Engineer: Which surface does this antibody Fv cover?

Analyst: A mostly helical patch on SarZ, an HTH-type transcriptional regulator from Pseudomonadota. All structures and outcomes here are computed predictions, plausible but unverified by experiment.

Engineer: The target sequence is: MGISKENSFKYRLLQSCKCFKMRKASRVVTQYYDKKLKPCKIKITQFSILSLLATGESKTLNALSEDLLMDRTTLTRSLDILFKDKLIEKVKVDDARKRIVKLTEKGFKILDQAIPLWREAEEEILDECKKYDFSVI

The starting Fv, numbered sequentially along each chain, is: VH: QVQLVQSGAEVKKPGASVKVSCKASGYTFTDYFMHWVRQAPGQGLEWVGWIFPGFPFAFYAQKFRGRVTMTRDTSISTAYMELSRLRSDDTAVYYCAREPRRKKIIYVDYWGRGTLVTVSS VL: QAVLTQPPSVSGAPGQRVTISCTGSSSNTGGIGAVHWYQQLPGTAPKLLIYGNNKRPSGVPDRFSGSKSGTSASLAITGLQAEDEADYYCQSSDKSQVAVVFGGGTQLTVL

This is the structural model for those sequences.
């Protein structure tokens, strides 16, 4: 009975794991967008942060964490990169416990350069996903 | 069939804000860019900006940056445009319009009927 | 900032041919991209007439045609009819920023 038909049948449901298929789909899509954004030297996660800040006003870290469904530690690392590149800046507020960020002028400029590349990815992504079996999704 | 149904006419005082809605039907709302275009009485068409509802992400004409906010509610397939600190020269009909999925060109194929916003003292 | 220039008005008699020009001028774009045209009948929303310089959507009569050469585009209407009396707008986009630009509009009068 070793690695037999019985073992294959018993564990066959693991091959259709929804979490695995979803994570594979996320990697495929993320890699495609990152490739498209490469000329602007930003990743899709950074583009997402910049785009949220561009739609109006400065945001707290808590608001960004909720909008992105991103834990605080992962968000902080992403923000540190954006701070280092001077694409975002802190906003001084009365409550020092609140951390509020907004786009810089350089941040808006990079975002404006990235938009046409992002639009190309949006136009192409459904065709790109057809190359893979994401049937559970 | 594609339909864009806009909210009714509004009268506002200078300094106020207005929020216009555009309910989409007949297509997958989150897959298409939505534009906002205004037309002052007797004047031409002026582009305000677009939103991509699926993301979302909005991009505004430079003239309106800081005063306009574009949002959406995907559960009811509705786009919104809010314009703040209104002035009398913001009096216009505000249209929503859908951008079809065509690579590398930007145009709109279906328009709402427009929402008249009147700003008067 | 890109600018699309149209004549303020044109006129023609029924059955005649008219053309409406759309000329791009821009310090930031190096020219204009694809040009699209909209018809706006009095008291109504605009309607797509021509896209991608010369393509007609379903339902637009073939007497409407578009062309583009360099920074200039043209809308031609042959067999002019009374119901063609409307405002006509050209539209393009800024290639570097994906912003939309409309021409100032042309009022067509059918004599």
């Amino acid at each position: 009975m070793g690695i037999s038909k019985e073992n294959s049948f018993k564990y066959r449901l693991l091959q259709s794991c929804k979490c695995f298929k979803m994570r594979k789909a996320s990697r495929v899509v993320t890699q495609y967008y990152d490739k498209k954004l490469k000329p602007c030297k930003i990743k899709i996660t950074q583009f997402s942060i910049l785009s949220l800040l561009a739609t109006g006003e400065s945001k707290t870290l808590n608001a960004l964490s909720e909008d992105l469904l991103m834990d605080r530690t992962t968000l902080t690392r992403s923000l540190d990169i954006l701070f280092k590149d001077k694409l975002i800046e802190k906003v001084k507020v009365d409550d020092a416990r609140k951390r509020i960020v907004k786009l810089t002028e350089k941040g808006f400029k990079i975002l404006d350069q990235a938009i046409p590349l992002w639009r190309e990815a949006e136009e192409e992504i459904l065709d790109e996903c057809k190359k893979y079996d994401f049937s559970v999704i | 069939q594609v339909q864009l149904v806009q909210s009714g006419a509004e009268v506002k005082k200078p300094g106020a804000s207005v929020k216009v809605s555009c309910k989409a039907s007949g297509y997958t709302f989150t897959d298409y860019f939505m534009h906002w275009v205004r037309q002052a009485p007797g004047q031409g068409l002026e582009w305000v900006g677009w939103i991509f509802p699926g993301f979302p992400f909005a991009f505004y004409a430079q003239k309106f940056r800081g005063r306009v906010t574009m949002t959406r509610d995907t559960s009811i397939s509705t786009a919104y445009m809010e314009l703040s600190r209104l002035r009398s020269d913001d009096t216009a009909v505000y249209y929503c319009a859908r951008e079809p999925r065509r690579k590398k060109i930007i145009y709109v194929d279906y328009w709402g009927r427009g929402t008249l916003v009147t700003v008067s003292s | 900032q890109a600018v699309l220039t149209q004549p303020p008005s044109v006129s023609g008699a029924p059955g005649q041919r008219v053309t409406i020009s759309c000329t791009g001028s821009s310090s930031n774009t190096g020219g204009i991209g694809a040009v699209h045209w909209y018809q706006q009948l009095p008291g109504t929303a605009p309607k797509l007439l021509i896209y991608g310089n010369n393509k007609r959507p379903s339902g637009v009569p073939d007497r409407f045609s578009g062309s583009k050469s360099g920074t200039s585009a043209s809308l031609a209407i042959t067999g002019l009819q009374a119901e063609d009396e409307a405002d006509y707008y050209c539209q393009s986009s800024d290639k570097s920023q994906v912003a939309v630009v409309f021409g100032g509009g042309t009022q067509l009068t059918v004599l």

Take heavy-chain F to E at position 33 and F to G at position 59. F33 rests against target W118 and R119, F59 against target I115. Would that be a gain or a loss for binding?

Analyst: A large predicted loss. No reliable pose emerges, probably because two rings that covered the target are gone.

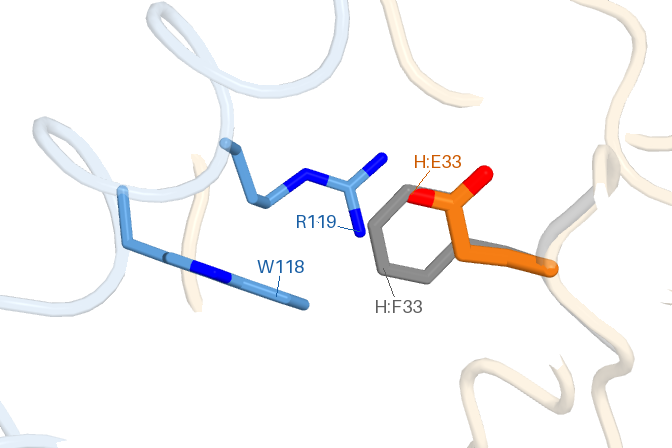
Heavy-chain F to E at position 33, overlaid on the earlier pose, with the old side chain gray, the new orange, and target W118 and R119 blue. The close-ups each come from a single predicted structure, whose polar contacts are dashed; some don't hold up in repeat predictions, and the text doesn't count them.

Engineer: Consider heavy-chain T to D at position 28, with light-chain G to A at position 31 and G to N at position 33. None has a steady target contact. How does recognition change?

Analyst: Predicted recognition improves, making this the working design, on which later steps build. The new residues also lack steady contacts, so the effect may be indirect.

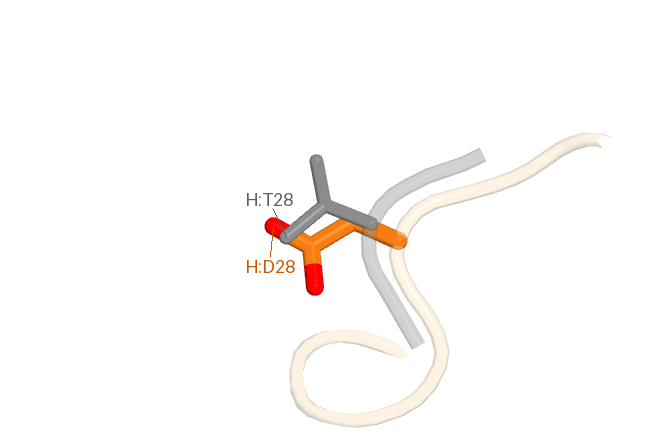
Heavy-chain T to D at position 28, with no target residue nearby.

Engineer: Does binding rise after heavy-chain F to W at position 33, against target W118 and R119?

Analyst: No, it is predicted to fall. Tryptophan also reaches target E122, but heavy-chain F55 loses target S51. The bigger ring may shift the fit.

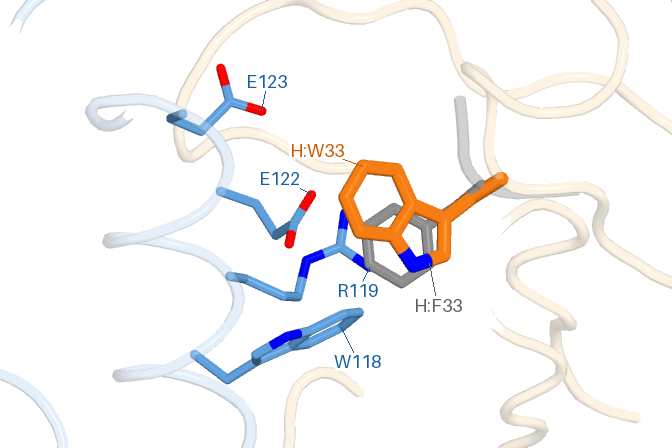
Heavy-chain F to W at position 33, with target W118, R119 and E122.

Engineer: Heavy-chain E99 forms a salt bridge with target R119, and I106 leans on that arginine. Is E to Y at position 99 with I to E at position 106 a gain or a loss?

Analyst: A large computed loss, with no dependable pose. R119 likely favors the original pairing of acid and hydrocarbon.

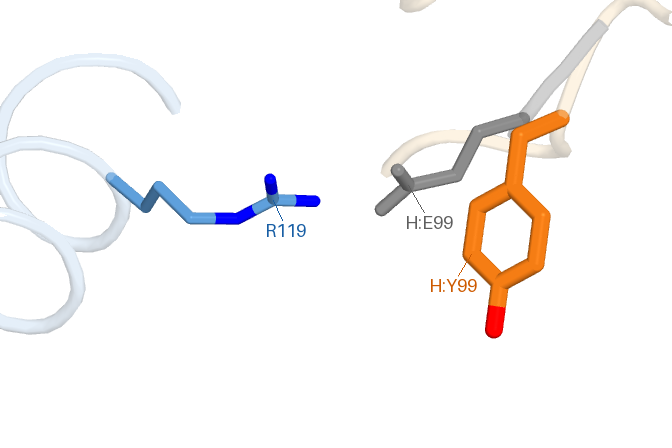
Heavy-chain E to Y at position 99, overlaid on the earlier pose beside target R119.

Engineer: Heavy-chain F33 meets target W118 and R119, while K104 pairs with target E120. How do F to Y at position 33 and K to G at position 104 alter recognition?

Analyst: Modelled recognition worsens sharply, and placement becomes uncertain. The added hydroxyl, lost charge or looser loop could each contribute.

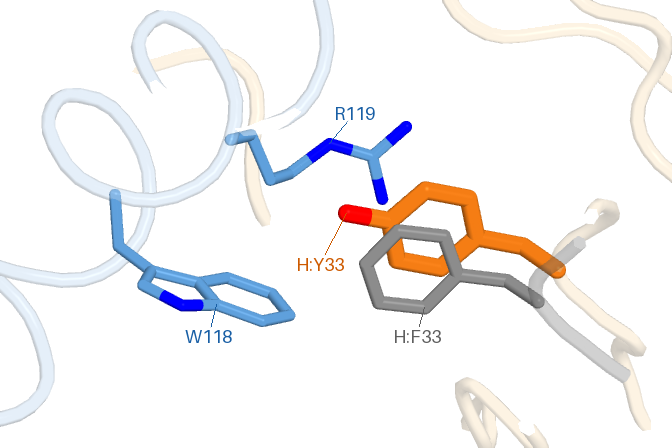
Heavy-chain F to Y at position 33, with target W118 and R119.

Engineer: Heavy-chain F55 and F57 both cover target F47, S51 and W118, among others. Does binding rise after F to Q at position 55 and F to I at position 57?

Analyst: No, predicted binding stays about flat, so the working design stands. Glutamine makes no steady contact, and isoleucine keeps those three but loses target L111 and I115. Salt bridges gained elsewhere, to target D112 and E122, may compensate.

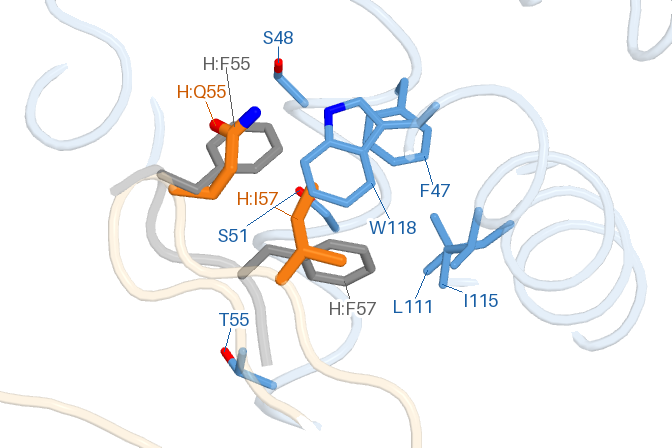
Heavy-chain F to Q at position 55 and F to I at position 57, with target F47, S51 and W118.

Engineer: Now heavy-chain F to V at position 52, against target W118 and E122, plus F to E at position 55, against target F47, S48, S51 and W118. Gain or loss?

Analyst: A large predicted loss, without a convincing pose. Shrinking one ring and swapping another for a charge probably leaves W118 poorly covered.

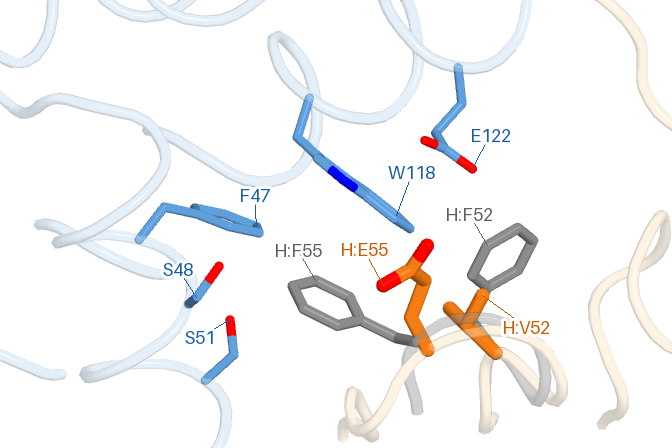
Heavy-chain F to V at position 52 and F to E at position 55, with target F47, W118 and E122.

Engineer: Heavy-chain R102 grazes target E123, and K103 lies against it. How do R to E at position 102 and K to P at position 103 alter recognition?

Analyst: It worsens in the prediction. Both still touch E123, E102 through a backbone hydrogen bond, but heavy-chain E99 now sits near that acid. Repulsion or proline's rigidity may be responsible.

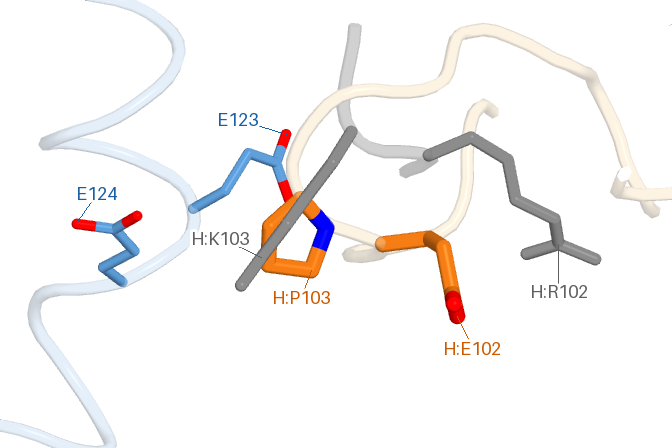
Heavy-chain R to E at position 102 and K to P at position 103, with target E123 and E124.

Engineer: Pair that same mutation at 102 with heavy-chain F to Y at position 52, against target W118 and E122. Does binding rise?

Analyst: Yes, predicted binding rises, and both mutations join the working design. Tyrosine keeps the packing and adds a hydrogen bond to E122, while E102 only brushes target E123. The bond is a plausible cause, though this step doesn't isolate it.

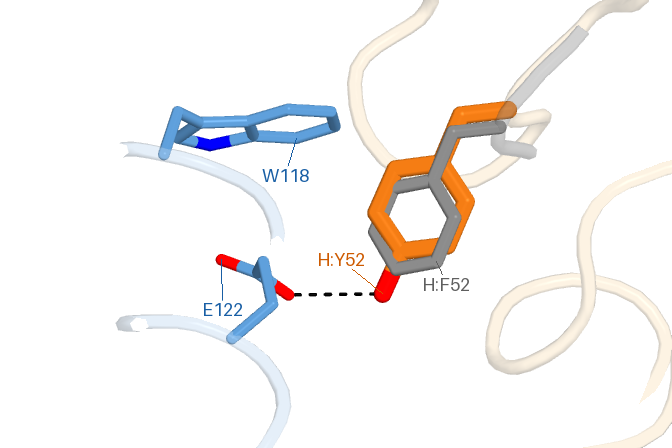
Heavy-chain F to Y at position 52, with target W118 and E122.

Engineer: Take heavy-chain Y to D at position 52, F to Y at position 57 and F to T at position 59. Their target contacts include F47, I115, W118 and E122. Gain or loss?

Analyst: A large modelled loss. The antibody sits differently, with D52 pairing with target R99, Y57 against target K90, and T59 lacking a steady partner. The original site probably loses too much nonpolar contact.

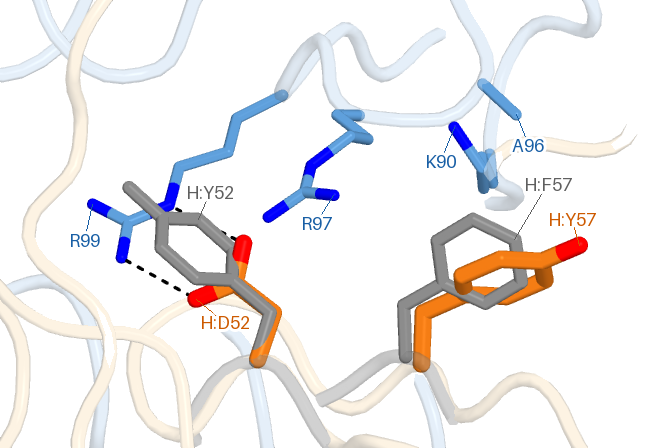
Heavy-chain Y to D at position 52 and F to Y at position 57, with the old binder overlaid on the new pose near target K90 and R99.

Engineer: Heavy-chain F57 covers the patch around target I115, K103 meets target E123 and D127, and I106 meets target R119. How does recognition respond to F to Q at position 57, K to Y at position 103 and I to S at position 106?

Analyst: Predicted recognition worsens greatly, with no trustworthy pose. Making two hydrophobic contacts polar while removing a salt bridge is likely too costly.

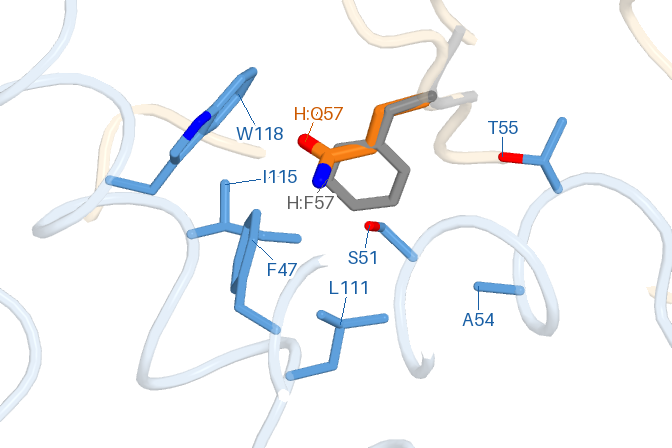
Heavy-chain F to Q at position 57, overlaid on the earlier pose near target F47, I115 and W118.

Engineer: Light-chain Q97 just reaches target R119. Does binding rise after Q to Y at position 97?

Analyst: No, computed binding stays about level, and the mutation is dropped. Tyrosine only skims target I115, P116 and R119, apparently burying little.

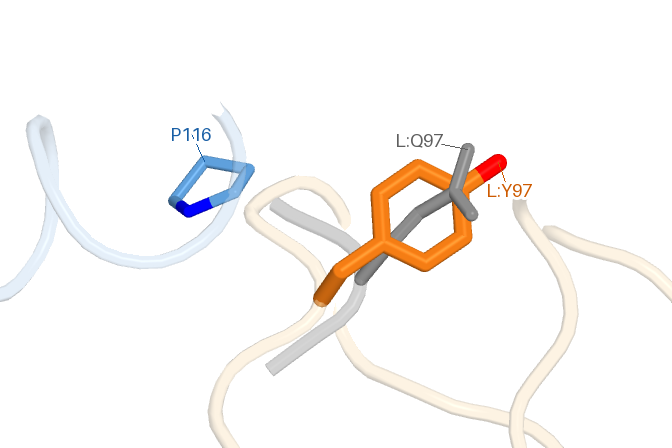
Light-chain Q to Y at position 97, with target P116.

Engineer: Heavy-chain Y52 touches target W118 and hydrogen-bonds to E122. Would Y to F at position 52 be a gain or a loss?

Analyst: A predicted loss. The ring's packing survives but its hydrogen bond disappears, suggesting that the hydroxyl itself helps.

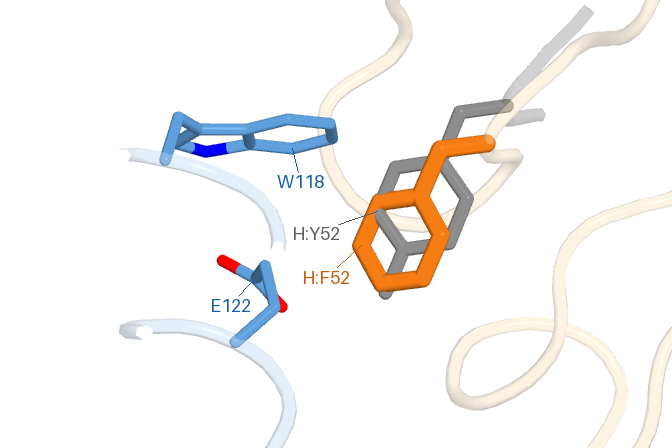
Heavy-chain Y to F at position 52, with target W118 and E122.

Engineer: How does heavy-chain K to R at position 103, which touches target E123 and pairs with D127, alter recognition?

Analyst: Modelled recognition is essentially unchanged, so lysine stays. Arginine keeps both contacts and adds a hydrogen bond to E123's backbone, but the two bases seem interchangeable here.

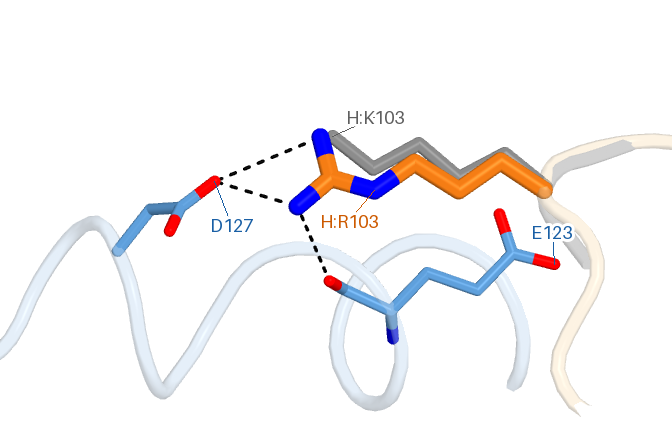
Heavy-chain K to R at position 103, with target E123 and D127.

Engineer: Does binding rise with heavy-chain F to Y at position 33 alone, against target W118 and R119?

Analyst: No, it is expected to fall. Those contacts remain, but heavy-chain F55 loses target F47 and S51. As with tryptophan, extra bulk may disturb neighboring packing.

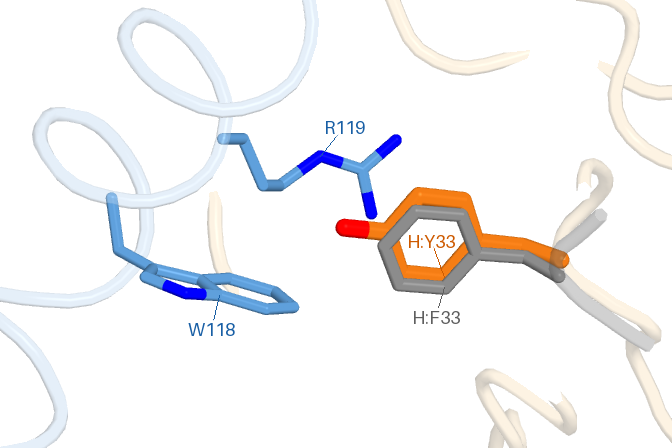
Heavy-chain F to Y at position 33, beside target W118 and R119.

Engineer: Light-chain V98 rests on target I115 and P116. Is V to S at position 98 a gain or a loss?

Analyst: A predicted gain, kept in the working design. Serine retains I115, and both it and light-chain S96 hydrogen-bond to target D112. These bonds probably outweigh having light-chain D94 near that acid.

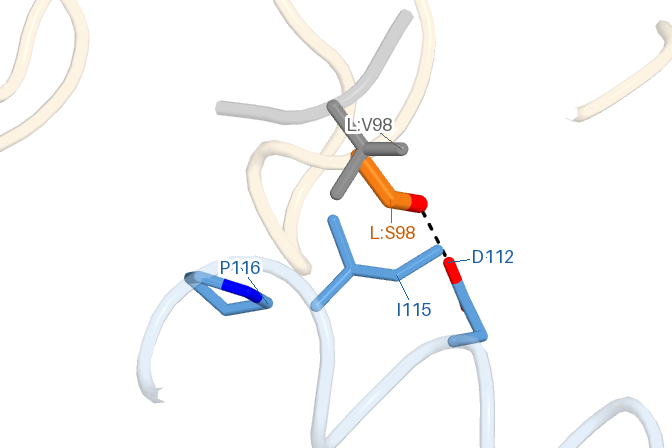
Light-chain V to S at position 98, with target D112, I115 and P116.

Engineer: Heavy-chain A58 touches target T55 and makes a backbone hydrogen bond to it, while F59 covers target D112 and I115. How do A to H at position 58 and F to R at position 59 alter recognition?

Analyst: Predicted recognition is far worse, with no clear pose. Histidine may crowd T55, and arginine may suit I115 poorly.

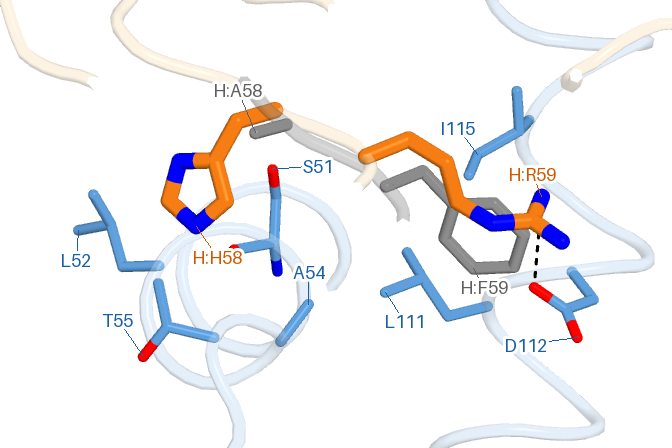
Heavy-chain A to H at position 58 and F to R at position 59, with target T55, D112 and I115.

Engineer: Which design ranks highest overall?

Analyst: The one carrying heavy-chain D28, Y52 and E102 with light-chain A31, N33 and S98, predicted to be far better than the start: VH: QVQLVQSGAEVKKPGASVKVSCKASGYDFTDYFMHWVRQAPGQGLEWVGWIYPGFPFAFYAQKFRGRVTMTRDTSISTAYMELSRLRSDDTAVYYCAREPREKKIIYVDYWGRGTLVTVSS VL: QAVLTQPPSVSGAPGQRVTISCTGSSSNTGAINAVHWYQQLPGTAPKLLIYGNNKRPSGVPDRFSGSKSGTSASLAITGLQAEDEADYYCQSSDKSQSAVVFGGGTQLTVL

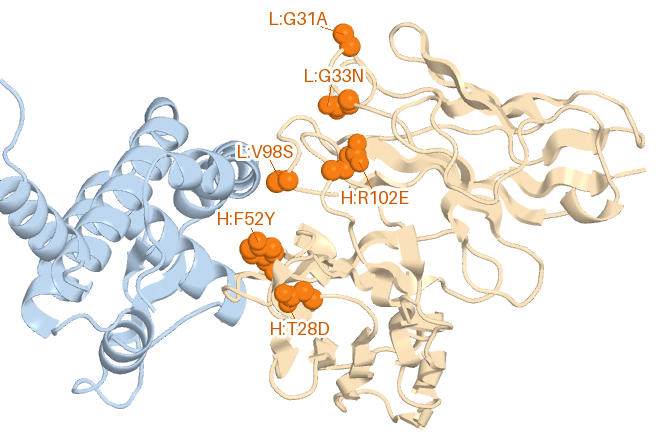
The final complex, with the target pale blue, the binder pale orange and side chains that differ from the start as orange spheres.

Engineer: What does this target want from a binder?

Analyst: The predictions favor nonpolar cover over target F47, I115 and W118, bordered by hydroxyls that bond to acids: heavy-chain Y52 for target E122, and light-chain S98 for target D112.

On the heavy chain, they prefer phenylalanine to larger rings at 33 and accept lysine or arginine at 103. They also favor keeping an acid at 99 and a hydrophobic residue at 106 around target R119, a small residue at 58 and a ring at 59, though those positions change only in combinations. Heavy-chain 55 and 57 tolerate glutamine and isoleucine together. The main thing to avoid is replacing the interface's hydrophobic residues with charged ones, since every combination that does so is predicted to fare far worse.